# Shaping a minibinder against an RNA 2',3'-cyclic phosphodiesterase

The starting design is a 66-residue minibinder that lays its first strand alongside a strand of the target, an RNA 2',3'-cyclic phosphodiesterase from Coriobacteriia. All structures and binding outcomes here come from computation, not from lab measurements.

Target: MRTFIALELPDNFAAETAALARALHDHVDGRFMKPETYHLTLAFLGDIDERELGLAIEATDAACEGGWPIELSCTGLGTFGRKNDATLWLGIQINDPLAQLVFDLQGQLEARDVSYDAKMFKPHITLARRARIPRVALPDLPFPRAEYATRVTVFKSELSPEGAVYKPLHTVELG

Starting binder: QEEEEDEELFYLVEGRQFIFYPKNGKAKLLIITPDGKKVYYDLGIPFDIEYFSKKYKYYIKYFLKR

Structure prediction before any mutation:
């Protein structure tokens, strides 16, 4: 099963992120994500079996033990990918609690021999795929106010007629 | 024909757009100010999308303090 571990967005932050995405709709071509899919990925595990899922849940519990809410503060927008097929994302400021959570999660996954994508951690929230950003000035955009995230969730990714659907399999509350 | 033009990185930071792109294999930077002015820079190194995806903040900091 395709699995990832992520911070859920607090409701107000998610709503303000949706407002940012709506403001971008008039200026950016792309397939904008549904607001209910917004998240900040901590680890991609890929396709794992039931045994590995149980170990990933244990790793998540261990990494979050005694953990505190994580501040989500925006840095701006960015892309990765190709000019006409880019992923557009909202950047989140790295901070010591967030960096420590990712470091601890990776250590706990490694201790259990659960593979994950080891790419450099760049905290972000995906807003659109297959995006094309015009080379013209953008208007003032309504960026979300900083808020604290309190939920770390192990998600299963499934395909549906409307695209990927994220099913929560396990949640740990911070703080 | 413009095969390498299909690669670029976009960032919006402090109201300014920063676009890193290749031209003849060399890295270029386009800065678009909030009032729509476009300023072009030659970064003097080959374009490498992985390098810039990791190092873009150094360039943004440099150009923002100017």
């Amino acid at each position: 099963m395709r699995t990832f571990i992520a911070l859920e967005l607090p409701d107000n932050f998610a709503a303000e992120t949706a407002a940012l995405a709506r403001a971008l709709h008039d200026h950016v071509d792309g397939r904008f994500m549904k607001p209910e899919t917004y998240h900040l990925t901590l680890a991609f595990l890929g396709d794992i079996d039931e045994r590995e899922l149980g170990l990933a849940i244990e790793a998540t519990d261990a990494a979050c033990e005694g953990g505190w809410p994580i501040e989500l503060s925006c840095t701006g927008l960015g892309t990765f990918g190709r000019k006409n097929d880019a992923t557009l994302w909202l950047g989140i400021q790295i901070n010591d609690p967030l960096a420590q959570l990712v470091f601890d999660l990776q250590g706990q996954l490694e201790a259990r021999d659960v593979s994950y994508d080891a790419k450099m951690f760049k905290p972000h929230i995906t807003l659109a795929r297959r995006a094309r950003i015009p080379r013209v000035a953008l208007p003032d955009l309504p960026f979300p106010r900083a808020e604290y995230a309190t939920r770390v969730t192990v998600f299963k990714s499934e395909l549906s007629p409307e695209g990927a659907v994220y099913k929560p399999l396990h949640t740990v509350e911070l703080g | 024909q413009e095969e390498e033009e299909d690669e670029e990185l976009f960032y919006l930071v402090e109201g300014r757009q920063f676009i890193f792109y290749p031209k003849n294999g060399k890295a270029k930077l386009l800065i678009i100010t909030p009032d729509g002015k476009k300023v072009y820079y030659d970064l003097g190194i080959p374009f490498d999308i992985e390098y810039f995806s990791k190092k873009y903040k150094y360039y943004i900091k440099y150009f923002l303090k100017r």

The binder's Phe10 and Leu12 make backbone hydrogen bonds with the target's Thr79 and Leu77. Its other strands meet the target loop around Arg135, while its helix reaches Met120 and Lys122. Throughout, residues numbered up to 66 are the binder's, and higher numbers are the target's.

## The sheet and its first strand

Round 1 tries I19E and P34M. Ile19 rests against the target's Arg135, and Pro34 grazes Ala137. Benchmarked against the starting design, the variant ranks far lower for predicted binding and is dropped. It has no reliable pose. Glutamate might seem a natural partner for arginine, but this spot may need nonpolar packing, or losing the proline may upset the loop.

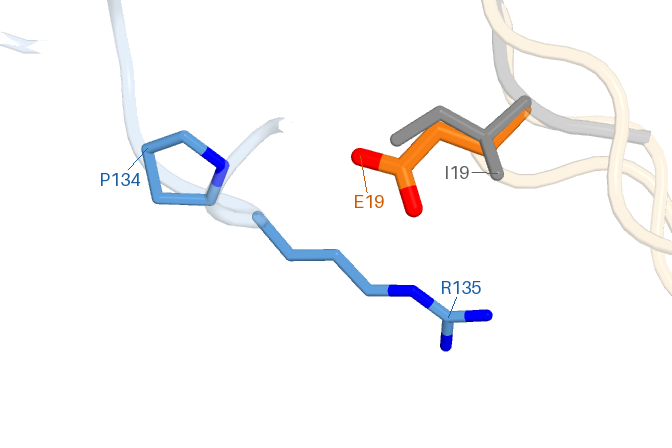
I19E overlaid on the earlier pose near Pro134 and Arg135, with the old side chain gray, the new one orange and target residues blue. The close-ups each come from a single predicted structure, whose polar contacts are dashed; some don't hold up in repeat predictions, and the text doesn't count them.

Round 2 combines Y11F, Q17T and S53E. Tyr11 lies on the target's Gly78 and Trp89, Gln17 hydrogen-bonds to the backbone of Val136 and Leu138, and Ser53's backbone bonds to Lys122. The trio is expected to strengthen the complex and becomes the current lead. Phe11 and Glu53 keep those contacts, Thr17 lets go, and Phe10 gains Leu88 and Leu138. A shorter residue 17 may let Phe10 settle in, while Glu53 brings a complementary charge near Lys122.

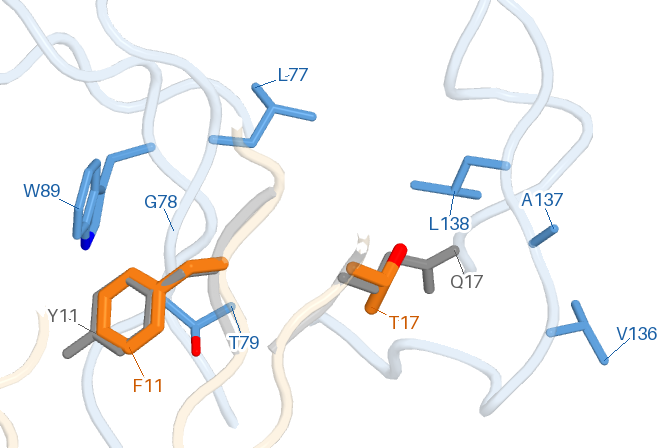
Y11F and Q17T with the target's Gly78, Trp89 and Val136 to Leu138.

Round 3 makes L12Y and K54N. Leu12 touches the target's Leu77, and Lys54 leans on Met120. Computationally, this binder compares favorably with the current lead and replaces it. Tyr12 keeps the strand pairing, extends to Leu138, Leu141 and Phe143, and hydrogen-bonds to the backbone of Pro139. Asn54 adds a hydrogen bond to Lys122. Both may help, one by covering a hydrophobic patch and the other by removing a positive charge near a lysine.

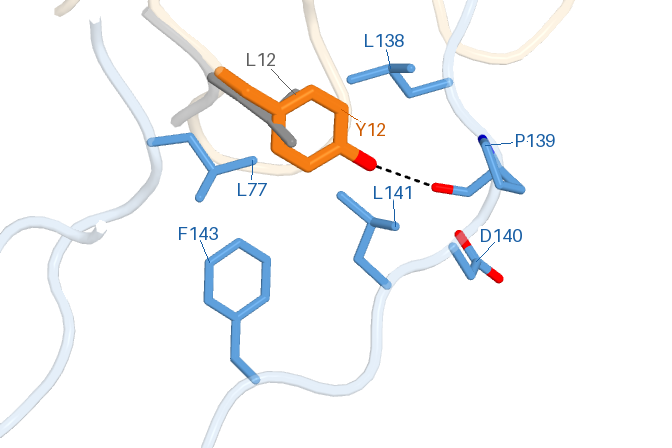
L12Y among the target's Leu77, Leu138, Pro139, Leu141 and Phe143.

## The acidic loop and the Arg135 region

Round 4 brings E5D and E8V. Glu5 touches the target's Arg82, while Glu8 lies against Lys83 and forms a salt bridge with Arg135. The variant ranks level with the current lead for predicted binding and is not kept. Val8 gives up the salt bridge but gains a backbone hydrogen bond with Gly81, and Asp5 only brushes Arg82. The salt bridge appears replaceable, at least in this combination.

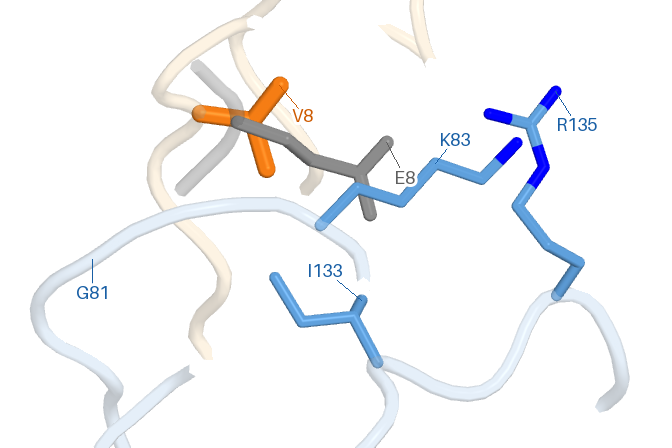
E8V near the target's Gly81, Lys83, Ile133 and Arg135.

Round 5 pairs E8L with K38W, changing Glu8 again along with the lysine that hydrogen-bonds to the backbone of the target's Arg135. The pair is expected to weaken the complex greatly and is discarded. No dependable pose emerges. Since valine was tolerated at position 8, suspicion leans toward the bulky tryptophan, though neither change is tested alone.

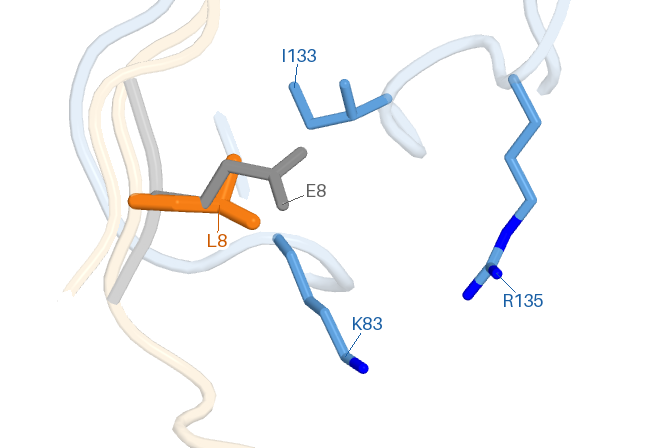
E8L beside the target's Lys83, Ile133 and Arg135.

## The helix

Round 6 introduces G44D, K55Y and K57H at positions with no steady hold on the target. In the model, the variant binds better than the current lead, and all three are carried forward. Of the three, only Tyr55 makes lasting contact, with the target's Met120. Nearby, Tyr56 gains Trp89, and Glu53 trades a salt bridge with Lys122 for packing on Phe80 and a hydrogen bond to Gly81's backbone. The helix seems to seat more closely, perhaps helped by the reduced positive charge.

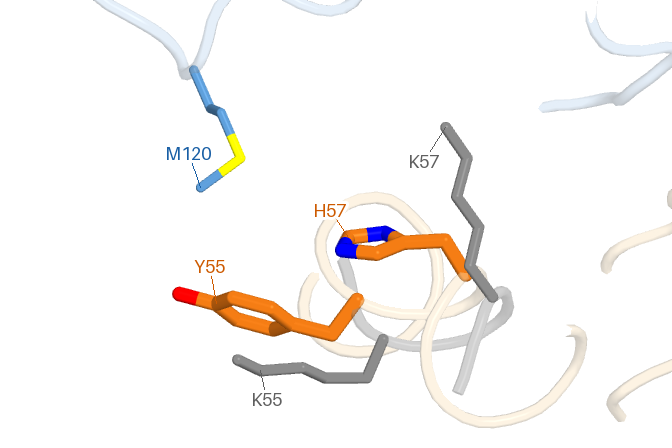
K55Y and K57H with the target's Met120.

Round 7 tests Y21W, I49L and Y56A. Tyr21 and Ile49 skim the target's Arg135 and Gly81, respectively, and Tyr56 sits on Trp89. Set against the current lead, the variant ranks far lower for predicted binding and is rejected. Trp21 stays peripheral, Ala56 loses Trp89, and Leu49 takes Phe80 as Glu53 leaves it. The missing aromatic ring and rearranged helix contacts are plausible causes.

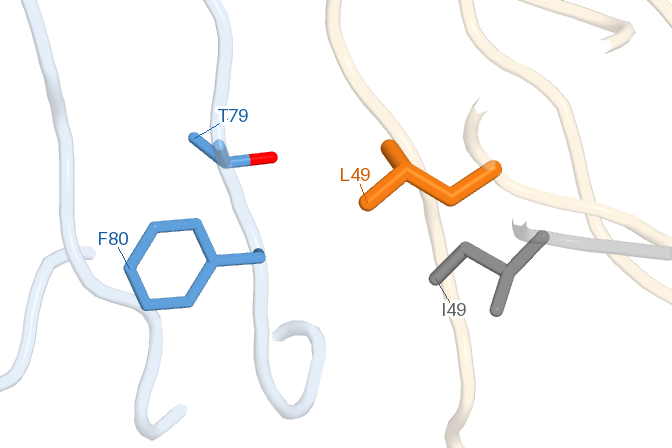
I49L near the target's Thr79 and Phe80, with the old binder overlaid on the new pose.

## The paired strand and its neighbors

Round 8 makes Y12W and N54F. Tyr12 covers the target's hydrophobic patch and bonds to Pro139, while Asn54 touches Met120 and bonds to Lys122. These substitutions are expected to weaken the complex, so the current lead stays. Both new rings keep the packing but lose the side-chain hydrogen bond, and Tyr55 slips off Met120. Extra bulk apparently cannot replace well-placed polar groups.

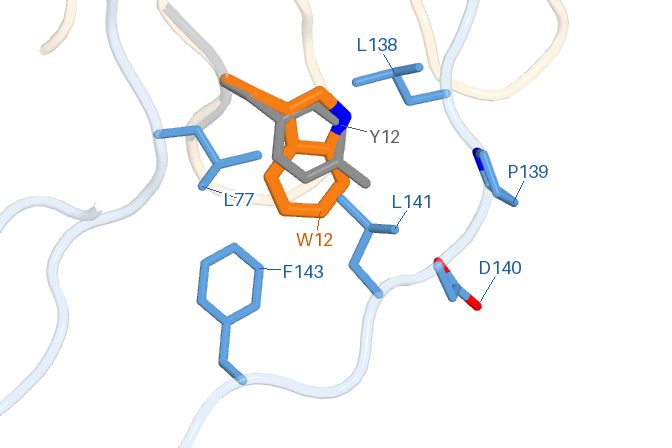
Y12W against the target's Leu77, Leu138, Pro139, Leu141 and Phe143.

Round 9 tries F10I and P34D. Phe10 nestles among the target's Gly78, Thr79, Leu88, Ile133 and Leu138, whereas Pro34 is marginal, near Ala137. Computationally, the variant binds far worse than the current lead and is dropped. Ile10 preserves the backbone bonds but packs only against Ile133, Asp34 makes no steady contact, and Lys38 loses its bond to Arg135. Isoleucine is probably too short for this pocket, although the lost proline may also matter.

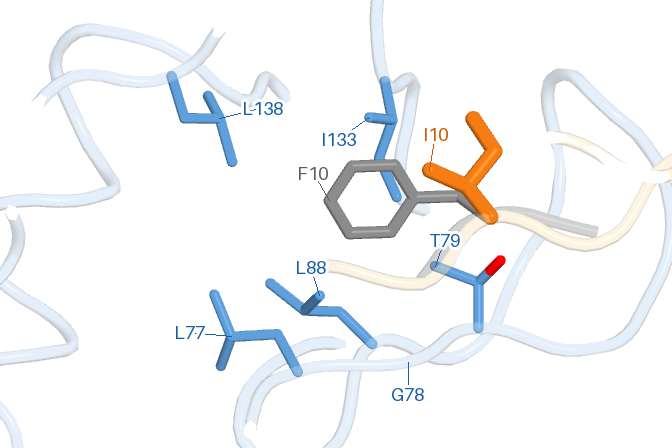
F10I with the target's Gly78, Thr79, Leu88, Ile133 and Leu138.

Round 10 combines E8K, F11W and Y12Q, altering the binder's contacts with Arg135, Trp89 and the Leu141 patch, respectively. The variant ranks far below the current lead for predicted binding and is set aside. Its placement is uncertain. Charge repulsion at position 8, crowding at 11 and lost aromatic packing at 12 could each contribute.

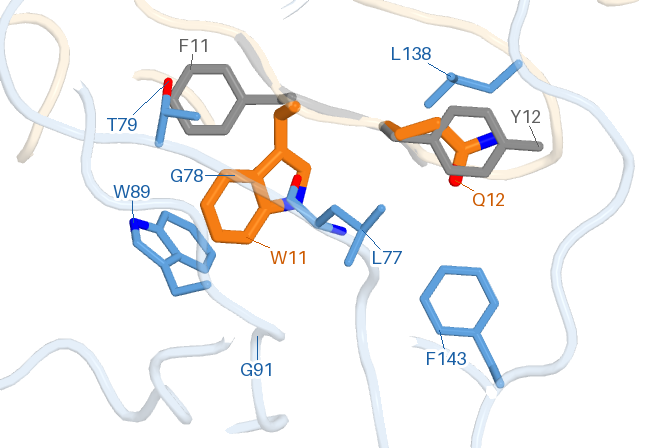
Y12Q and F11W overlaid on the earlier pose near the target's Leu77, Trp89, Leu138 and Phe143.

## Around Arg135

Round 11 makes E5D and L30M. Glu5 now has no steady partner, and Leu30 rests on the target's Arg135. The pair is expected to leave the complex about unchanged and is not adopted. Asp5 stays free and Met30 keeps the contact, suggesting that a similarly sized nonpolar side chain serves as well.

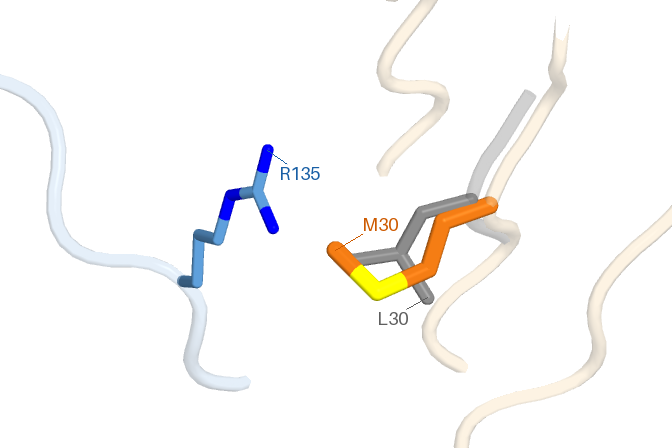
L30M beside the target's Arg135.

Round 12 tests L30F, I32R and E53P. Leu30 and Ile32 flank the target's Arg135, Ile32 also meets Val136 and Ala137, and Glu53 engages Phe80 and Gly81. The modelled binding is far poorer than the current lead's, and the variant is discarded. No convincing pose forms. Arginine beside Arg135, a larger residue 30 and proline in a helix are all possible liabilities.

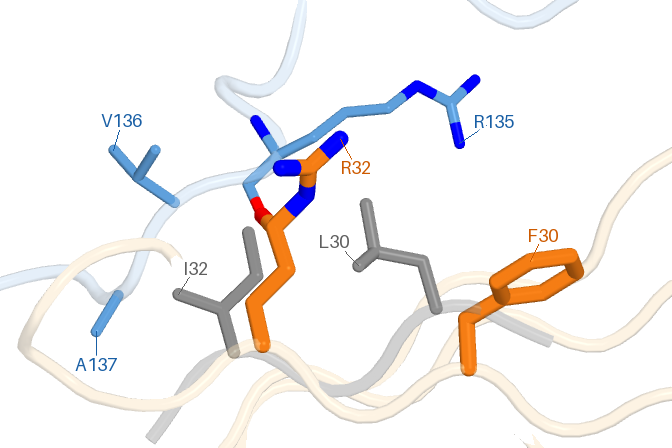
I32R and L30F near the target's Arg135, Val136 and Ala137.

Round 13 revisits E8L and I49L together. Glu8 contacts the target's Lys83 and Arg135, while Ile49 grazes Gly81. Benchmarked against the current lead, the variant ranks lower for predicted binding and is not kept. Leu8 touches Lys83 and Ile133, Leu49 remains marginal, and Phe10 loses Leu88. Leucine drops the salt bridge without gaining valine's backbone bond, which may explain part of the loss.

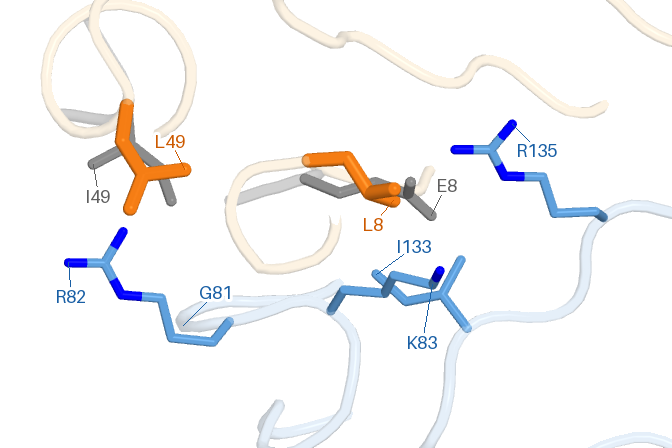
E8L and I49L with the target's Gly81, Lys83, Ile133 and Arg135.

## The first strand and the loop leading into it

Round 14 brings E3D and F11Y. Glu3 has no steady contact, and Phe11 lies on the target's Gly78 and Trp89. Binding is expected to stay about the same, so the current lead stands. Tyr11 packs likewise, and Asp3 brushes Arg82. Either ring seems to work, hinting that round 2's gain came from its other substitutions.

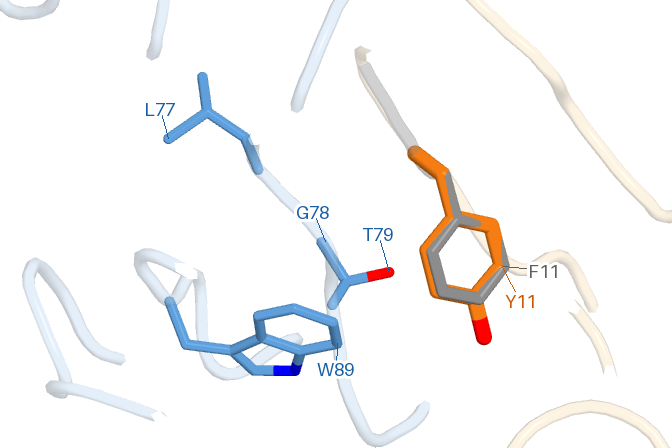
F11Y against the target's Gly78 and Trp89.

Round 15 tries L9K, F10K and I49T. Leu9 skims the target's Thr79 to Gly81, Phe10 fills its pocket, and Ile49 grazes Gly81. Computationally, this binder falls far short of the current lead and is rejected. It finds no reliable pose. Putting a charge into Phe10's hydrophobic pocket is a likely cause, though not an isolated one.

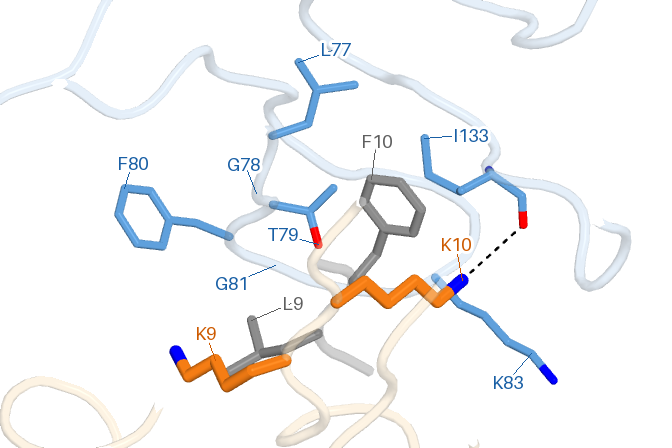
F10K and L9K along the target's Leu77 to Gly81, with Lys83 and Ile133.

Round 16 combines E8P, F10L and L30Y, replacing the pocket-filling Phe10 and two residues that touch the target's Arg135. The variant ranks far beneath the current lead for predicted binding and is dropped. With no trustworthy pose, contacts cannot explain why. Leucine may underfill the pocket, as isoleucine seemed to, while Pro8 restricts the backbone and Tyr30 adds bulk.

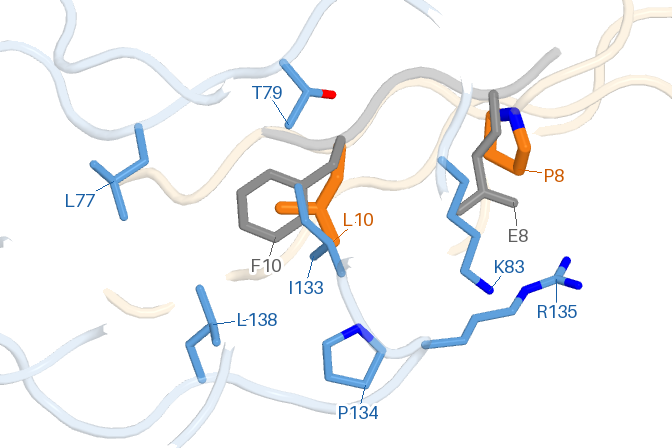
F10L and E8P near the target's Thr79, Lys83, Ile133, Arg135 and Leu138.

## The sheet face and nearby contacts

Round 17 makes E8D, I32V and Y55V. Glu8 touches the target's Lys83 and Arg135, Ile32 spans Arg135 to Ala137, and Tyr55 covers Met120. The set is expected to weaken the complex sharply and is discarded. Asp8 keeps the salt bridge but loses Lys83, Val32 loses Arg135, and Val55 loses Met120. Each is shorter, and the lost packing probably adds up.

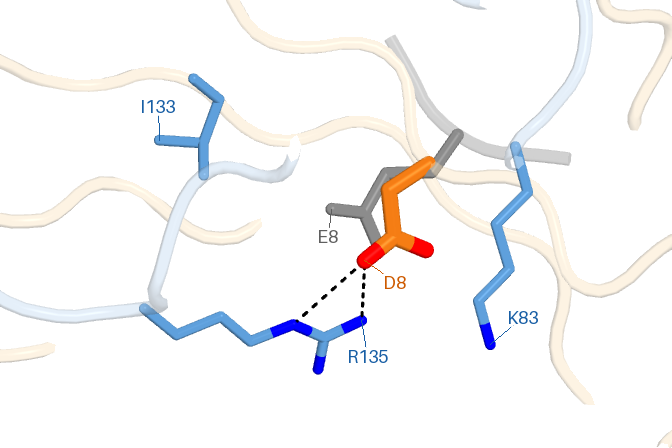
E8D with the target's Lys83, Ile133 and Arg135.

Round 18 pairs Y12K with I19V. Tyr12 occupies the target's Leu141 patch, and Ile19 supports Arg135. In the model, the variant binds far worse than the current lead and is not kept. Its pose is unresolved. Lysine likely suits the hydrophobic patch poorly, and valine may offer Arg135 less surface.

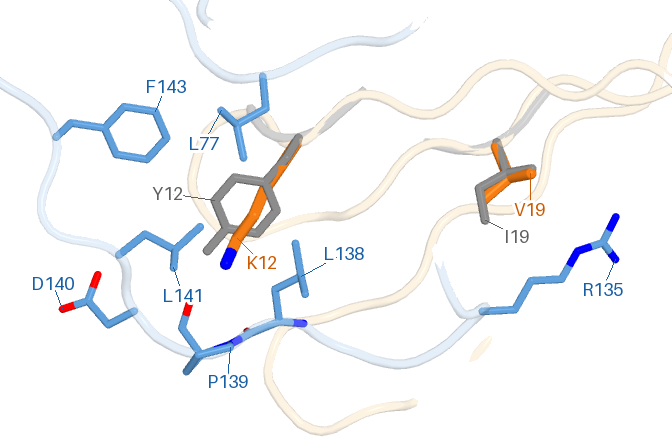
Y12K and I19V overlaid on the earlier pose near the target's Leu77, Arg135, Leu141 and Phe143.

## What this target wants

The best design is the one from round 6, carrying Y11F, L12Y, Q17T, G44D, S53E, K54N, K55Y and K57H. It ranks far above the start for predicted binding, with a confidently modelled interface.

Final binder: QEEEEDEELFFYVEGRTFIFYPKNGKAKLLIITPDGKKVYYDLDIPFDIEYFENYYHYYIKYFLKR

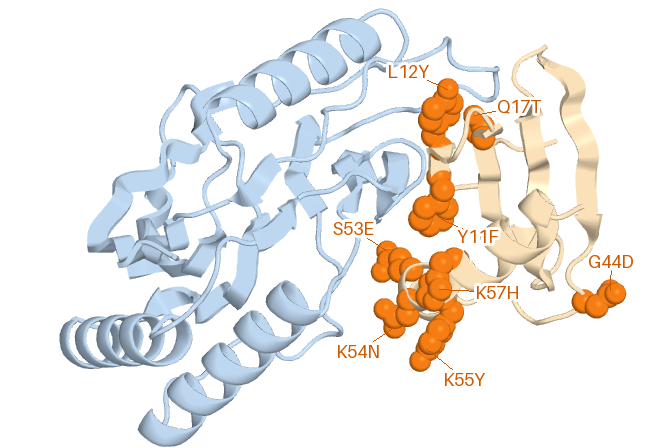
The final complex, with the target pale blue, the binder pale orange and changed side chains as orange spheres.

The predictions favor a binder strand that pairs with the target's Leu77 and Thr79 and carries a run of aromatics. That means phenylalanine at 10 to fill the pocket, phenylalanine or tyrosine at 11 against Trp89, and tyrosine at 12 for both hydrophobic packing and a bond to Pro139.

Around the target's Arg135, they favor isoleucine at binder positions 19 and 32, leucine or methionine at 30, and lysine at 38. Glutamate suits position 8, though valine is tolerated. On the helix, the favored set is Glu53 against Phe80, Asn54 bonding to Lys122, and Tyr55 and Tyr56 covering Met120 and Trp89. Positions 3 and 5 accept either acidic residue.

Most substitutions came in groups, so the cautions are inferences. The predictions argue against putting charges on the hydrophobic contacts, shortening side chains that already pack, and trading hydrogen bonds for bulk.